Student: The target is the metal-dependent transcriptional regulator from Archaeoglobales archaeon, and the binder is a 74-residue minibinder.
Target sequence: MREVYIRLAYKALKEGIEIVGPSYFSNKLGVSKPTAQEALIKLAEKNYGDYIPKKGFKLNREGIEKAKEITMKHRLMECLFYELGMSPEVACQEATRLEEHVSTELVTQLRLFFGDRKLCPCGNKIEEEFEDLEVEELEEGL
Starting binder sequence: QLAFSSDDALVQVIIAFLNADFDELIRYLSKLPERTANALFRSLRRLYASRYGGSDGFISDEEFRRRANELRAQ

Structure prediction before any mutation:
Amino acid sequence: MREVYIRLAYKALKEGIEIVGPSYFSNKLGVSKPTAQEALIKLAEKNYGDYIPKKGFKLNREGIEKAKEITMKHRLMECLFYELGMSPEVACQEATRLEEHVSTELVTQLRLFFGDRKLCPCGNKIEEEFEDLEVEELEEGL
Amino acid sequence: QLAFSSDDALVQVIIAFLNADFDELIRYLSKLPERTANALFRSLRRLYASRYGGSDGFISDEEFRRRANELRAQ
């Protein structure tokens, strides 16, 4: 669950929202605002960003790099589950459920079995998703 | 090569697959409903074959079914 917060913060950043309050996450995840706030404060304690009182959470450079890693892990898991016969929706749900229980090292080994496969359950190919991550001018603006 | 410690059968199947540990693969697949386990096994065998240019290093469908049936009978 905690990894989903940094993934969503990064998605918001890519959409131009630099500071993301607890209500954004409570709406997206169906959790209480205090629960979302505690999770964002924990991300700040880990030096992935800053929690700005009364405004919300802002990713820093270390947080963006971590979010890219977690997003790649999530996408590769979705692609594996899709190849295993799950619908795109179920593949996304299973990837979200398991992402905190699966190490980056395990996912890196999974990537070797996919090579340069171009299918992604969320309608994006893995290659296209990586290209989106690489053209993030927001990294240079931070 | 370490995943998190997890009781989730799907995670353990993935770990066993990546480690080429067919004993563990069959054990965890046998904990899933038979239809699901058979479909998942075939998909993993195809993925292996795609990666290595064939399935000679992977357990056969017949051997998997035989061993899975033995475990389910216990």
The structures and binding effects discussed here, however plausible, are all computed predictions, not measurements. The first mutant is F4E/L40V/R51E: one loop residue and two in helix 3 of the binder. How does it compare with the parent sequence?

Tutor: It is expected to be a far weaker binder, so the parent sequence stays. In the parent, binder F4 lies against target H101 and V102, L40 against L84, and R51 against F113, with its side chain also hydrogen-bonding to the backbone of L112. The mutant's placement on the target is too uncertain to say what replaces these contacts. Two new acids where a greasy ring and a basic side chain used to work could well be costly, but the three mutations can't be separated.

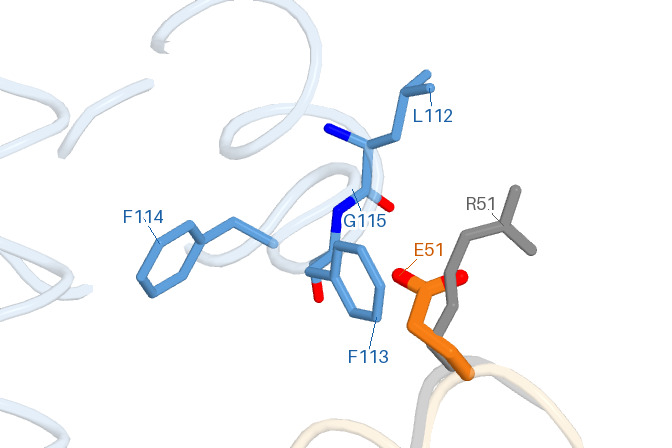
R51E, laid onto the parent's pose, near target residues L112, F113, F114 and G115; the old side chain is gray, the new one orange and the target blue. Each close-up shows one of several predicted models, with close polar atoms joined by dashes; the description keeps to bonds found in a majority of the models.

Student: What about L10Y/F17L/R51N, with two mutations in helix 1 and one in helix 3?

Tutor: Computed binding goes down, and the parent sequence is kept. L10 normally covers target F81, F17 covers F113, and R51 makes the contacts I just described. Again the model gives no dependable view of the new contacts. Asparagine is shorter than arginine and uncharged, and leucine lacks phenylalanine's ring, so support around F113 may be poorer. Which mutation does the harm is unknown.

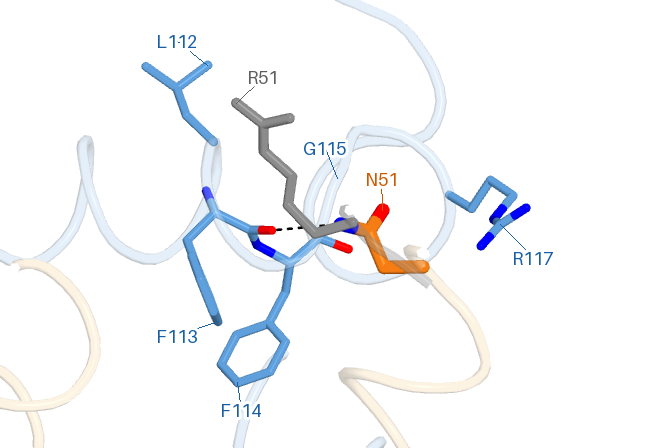
R51N beside target residues L112, F113, F114, G115 and R117.

Student: Next is a single mutation in helix 2, L25M. Does it matter?

Tutor: Predicted affinity is lower, so L25 stays. The contacts don't explain why: L25 has no lasting contact with the target in the parent, and the mutant's pose is not reliable enough to reveal a new one. An effect within the binder itself is possible, but that is a guess.

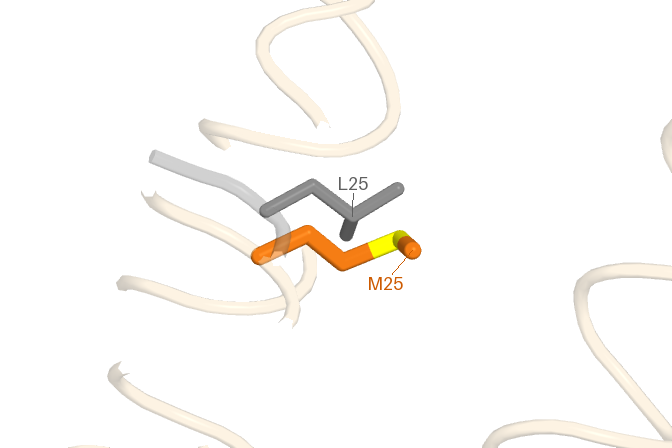
L25M, with no target residue close enough to be drawn.

Student: Now A3H/D8E/I15R, which changes one loop residue and two in helix 1.

Tutor: This mutant is expected to be a far stronger binder, and it becomes the new parent sequence. The binder shifts on the target. D8 had a salt bridge with target R97 and touched L98; E8 does neither steadily, but neighbouring D7 takes over both roles. R15 still covers L106, as I15 did, while H3 has no lasting contact. Some contacts disappear: F4 leaves H101 and V102, and V11 leaves L98. The gain may come from the new pose as a whole, and no single mutation can claim it.

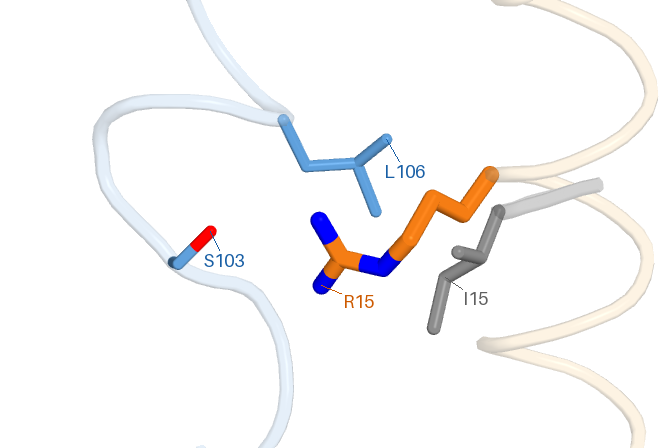
I15R beside target residues S103 and L106.

Student: With that parent, what does R51Y do in helix 3?

Tutor: Computed binding goes down by a large margin, so R51 remains. In this pose, R51's side chain hydrogen-bonds to the backbone of target F113 and also lies against that residue's ring. Y51 keeps the ring contact, adds F114 and R117, and hydrogen-bonds to R117. Even so, the mutant loses R51's bond to the backbone, and L18 loses its contact with L106. Tyrosine has no positive charge, and its extra contacts apparently don't make up for losing arginine.

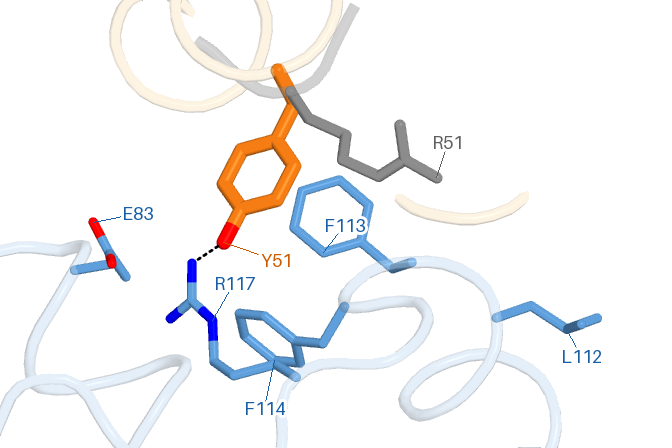
R51Y beside target residues E83, L112, F113, F114 and R117.

Student: And F4T, in the loop before helix 1?

Tutor: Predicted affinity is higher, and T4 is carried forward in the new parent sequence. Neither F4 nor T4 has a lasting target contact in this pose, and the only listed change is that D7 no longer rests against R97. The contacts therefore don't account for the gain. One possibility is that a small polar residue suits an exposed loop better than a large greasy ring with nothing to cover.

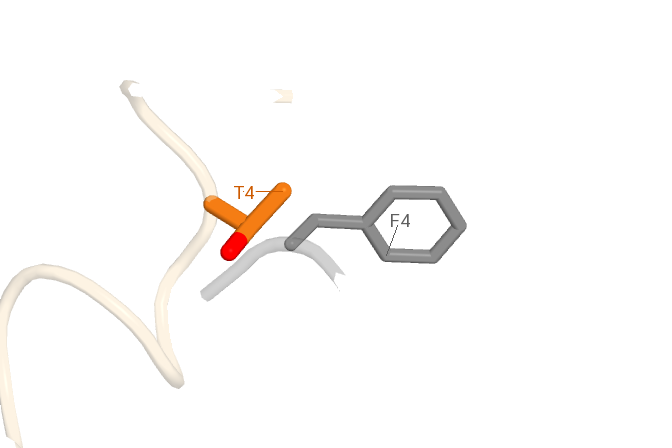
F4T, with no target residue close enough to be drawn.

Student: R15 arrived with the triple mutant. What if it becomes lysine, R15K?

Tutor: Binding is predicted to be about the same, so the parent sequence keeps R15. There, R15 hydrogen-bonds to target S103 and forms a salt bridge with E105. K15 is modelled against L106 instead, with neither polar contact. Those two interactions seem to add little to the prediction, perhaps because the long lysine chain offers greasy contact in exchange.

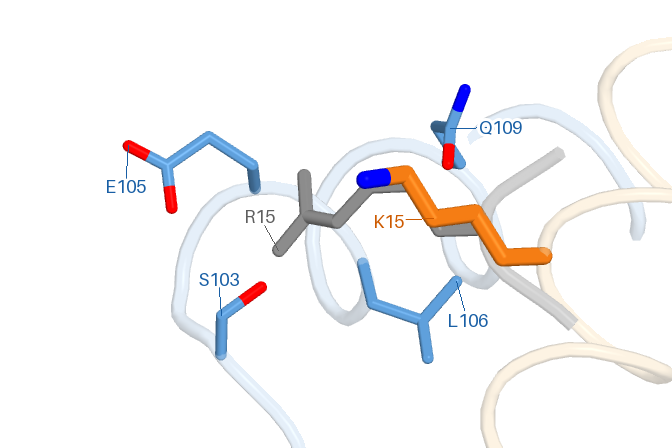
R15K beside target residues S103, E105, L106 and Q109.

Student: Then H3A/R15I/N19D, with one mutation in the loop and two in helix 1?

Tutor: That is expected to be a far weaker binder, and the parent sequence stands. H3 lies against target H101, and A3 has no steady contact. I15 touches L106 but gives up R15's links to S103 and E105. N19 hydrogen-bonds to Q109, whereas D19 only grazes it. Together the mutations remove a ring and a positive charge and add a negative one, which may be a poor trade, though their separate effects can't be told apart.

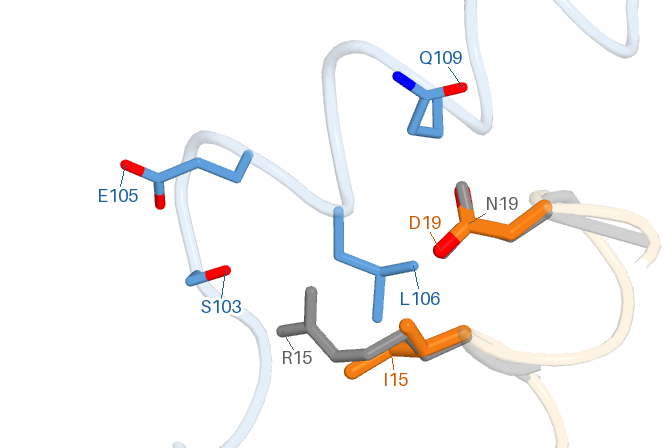
R15I and N19D beside target residues S103, E105, L106 and Q109.

Student: How about L2Q/F17I/L18V?

Tutor: Predicted affinity is much lower, so none of the three is kept. L2 makes only slight contact with target R97, but F17 covers F113, and L18 sits among L106, Q109, L110 and F113. The mutant's own contacts can't be read with any certainty. Isoleucine has no aromatic ring and valine is smaller than leucine, so the greasy patch around F113 may be less well covered. L2Q could contribute too.

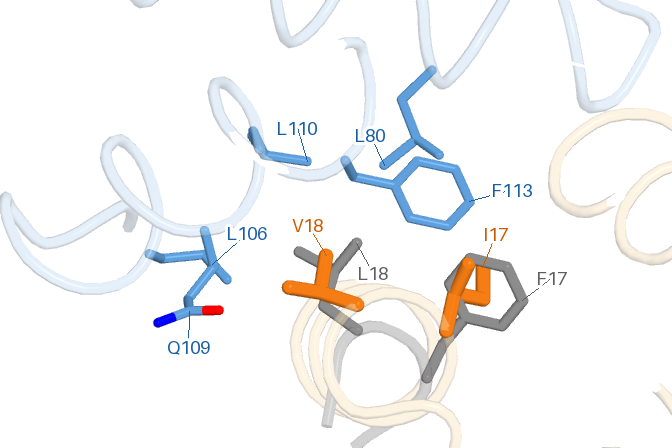
F17I and L18V beside target residues L80, L106, Q109, L110 and F113.

Student: Let's go back to helix 3 with a single mutation, L40H.

Tutor: Computed binding falls sharply, and L40 stays. That is more than the contacts would suggest, since L40 only brushes target L84 and H40 has no steady contact at all. Elsewhere, D7 gains contact with R97 while I14 loses L106. Histidine is more polar than leucine, so it may fit badly beside a greasy residue like L84.

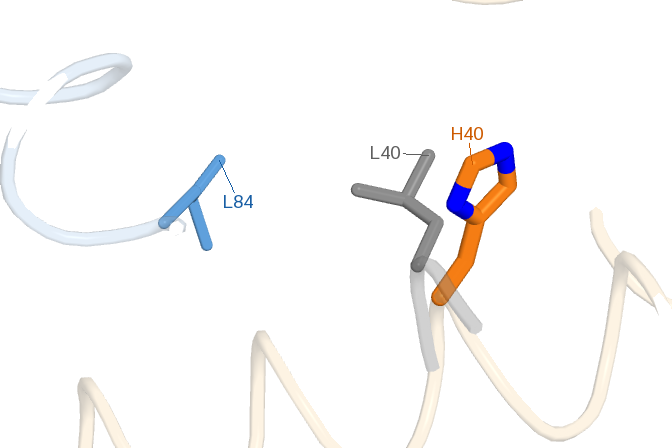
L40H beside target residue L84.

Student: What happens with H3N/D7Q/L10G?

Tutor: The prediction is a far weaker binder, and the parent sequence is unchanged. H3 lies against target H101, D7 pairs with R97 and touches L98, and L10 also covers L98. No trustworthy pose shows what the new residues do. Glycine has no side chain to set against L98, which may be part of the problem, but the triple mutant doesn't show how much each mutation matters.

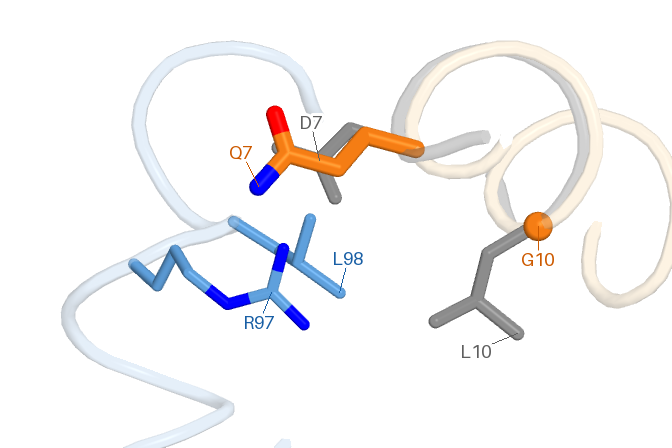
D7Q and L10G, laid onto the parent's pose, near target residues R97 and L98.

Student: L40V was in the very first mutant. How does it do alone in the current parent?

Tutor: On its own it is still expected to weaken binding greatly, so leucine is retained. V40 loses the slight contact with target L84, D7 gains R97, and I14 loses L106, the same listed changes as for L40H. Valine is greasy but smaller, so this position may need leucine's size as well as its greasiness.

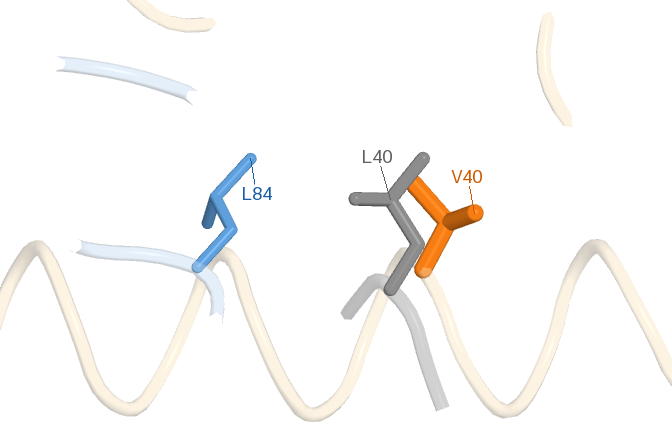
L40V beside target residue L84.

Student: And L18R, a single mutation in helix 1?

Tutor: Predicted affinity drops a long way, and the parent sequence keeps L18. This leucine touches target L106, Q109, L110 and F113, three of them greasy. The pose with R18 is too unsure to interpret, but a charged side chain is a likely mismatch for such a greasy pocket.

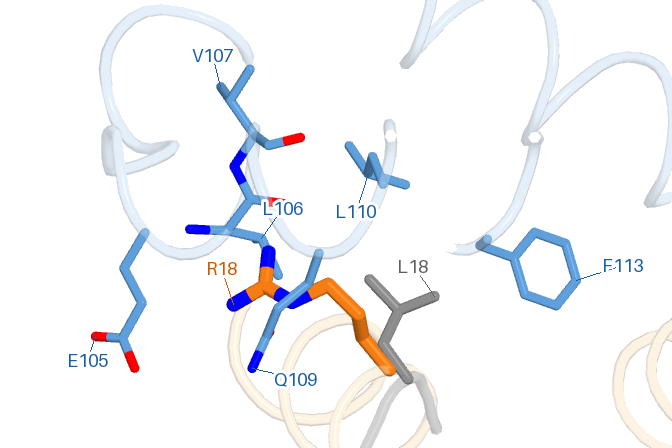
L18R, laid onto the parent's pose, near target residues E105, L106, V107, Q109, L110 and F113.

Student: Position 15 has been lysine as well as arginine. What about a large aromatic, R15W?

Tutor: There is essentially no change in computed binding, so R15 is kept. W15 lies against target E105, L106 and Q109, replacing the hydrogen bond to S103 and the salt bridge with E105. N19 also loses its hydrogen bond to Q109. Tryptophan's broad surface probably compensates for the lost polar contacts.

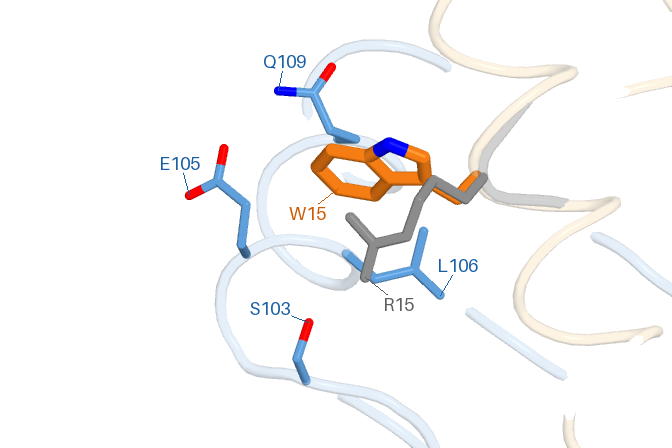
R15W beside target residues S103, E105, L106 and Q109.

Student: What does F17D do by itself?

Tutor: It is expected to bind far more weakly, and F17 stays in the parent sequence. F17 lies against target F113, ring to ring. Where D17 ends up is not clear from the model, but a small, charged acid can't offer that greasy aromatic contact, which is the likely reason for the loss.

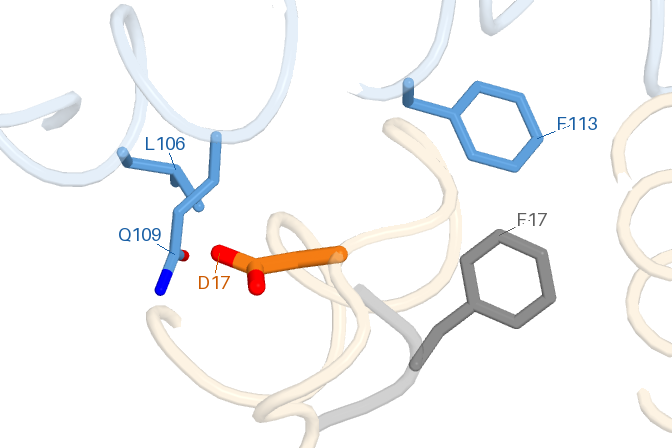
F17D, laid onto the parent's pose, near target residues L106, Q109 and F113.

Student: Next is S43E in helix 3.

Tutor: Computed binding goes down heavily, so the serine remains. S43 touches target L84, and its side chain hydrogen-bonds to that residue's backbone. No clear replacement contact can be assigned to E43. Glutamate is larger and negatively charged, and target E83 is close by, so crowding or repulsion between like charges is plausible.

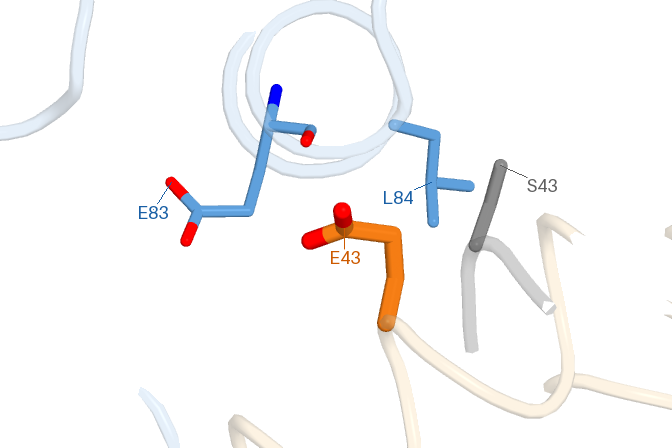
S43E beside target residues E83 and L84.

Student: Now D7I/R15Y/L40K, two in helix 1 and one in helix 3.

Tutor: Predicted affinity is far lower, and the parent sequence holds. The pose moves. I7 gives up the salt bridge with target R97 but touches L98 and H101; Y15 covers L106; K40 has no steady contact with L84. N19 loses its bond to Q109, and S43 its bond to the backbone of L84. L40K is a reasonable suspect, since L40H and L40V each do badly alone, but this mutant doesn't isolate it.

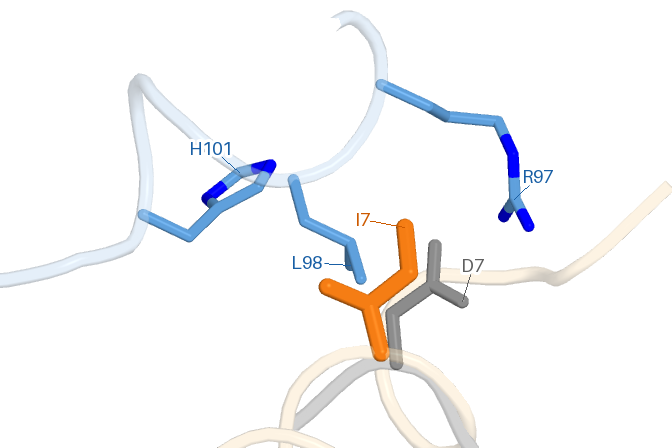
D7I beside target residues R97, L98 and H101.

Student: And D7P, a single mutation at the start of helix 1?

Tutor: This one is predicted to bind better, and it becomes the new parent sequence. P7 gives up the salt bridge with target R97, keeps L98 and adds H101. Nearby, L2 now reaches M86, the backbone of S5 hydrogen-bonds to R97, and E8 hydrogen-bonds to H101; I14 loses F81. Proline is rigid and often well tolerated in the first turn of a helix, so it may help hold this end in a favourable shape.

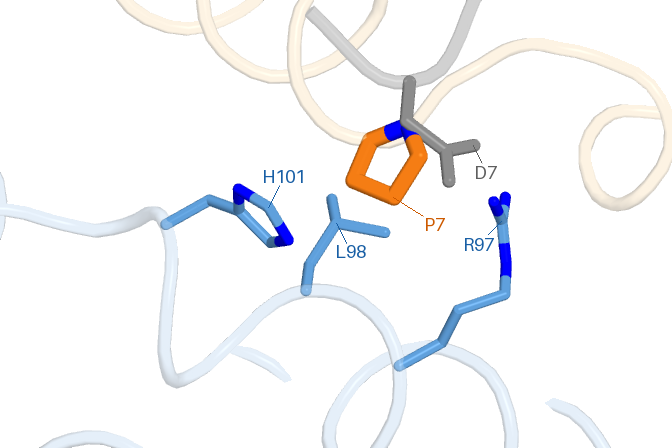
D7P beside target residues R97, L98 and H101.

Student: So which sequence is the best overall, and what separates it from the start?

Tutor: It is the D7P mutant, which also carries A3H, F4T, D8E and I15R. It is expected to be a far stronger binder than the starting design.
Final binder sequence: QLHTSSPEALVQVIRAFLNADFDELIRYLSKLPERTANALFRSLRRLYASRYGGSDGFISDEEFRRRANELRAQ

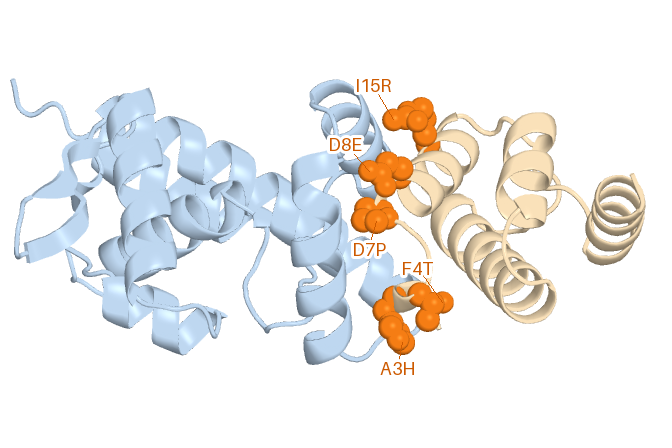
The whole final complex, with the target pale blue, the binder pale orange and the side chains that differ from the start shown as orange spheres.

Student: What does this target want from a binder, then?

Tutor: Above all, the predictions favor greasy side chains on two binder helices. In helix 1, L10, V11 and I14 cover target L98, H101, L80 and L106, while F17 and L18 cover F113 and its neighbours L106, Q109 and L110. Keep F17 aromatic and L18 a leucine: F17D and L18R each do great harm alone, and the milder swaps fail too, though only in company with other mutations.

In helix 3, L44 and L47 sit on L84 and F113, and Y52 on F113; none of these was varied. L40 should stay leucine, because even valine costs a lot despite the slight contact. S43 suits a small polar residue that can bond to the backbone of L84, and glutamate there is best avoided. R51 should stay arginine, bonding to the backbone of F113 and lying on its ring. Tyrosine fails there alone; glutamate and asparagine fail only in combinations.

Position 15 is forgiving: arginine, lysine and tryptophan come out about equal. At position 7, an acid can pair with R97, but proline is predicted to do better. Threonine beats phenylalanine at position 4, although the contacts don't say why. The roles of H3, E8 and N19 are less certain, since they were only changed alongside other residues. Finally, L25M shows that a residue with no steady target contact can still matter, so distance from the target doesn't make a position free to change.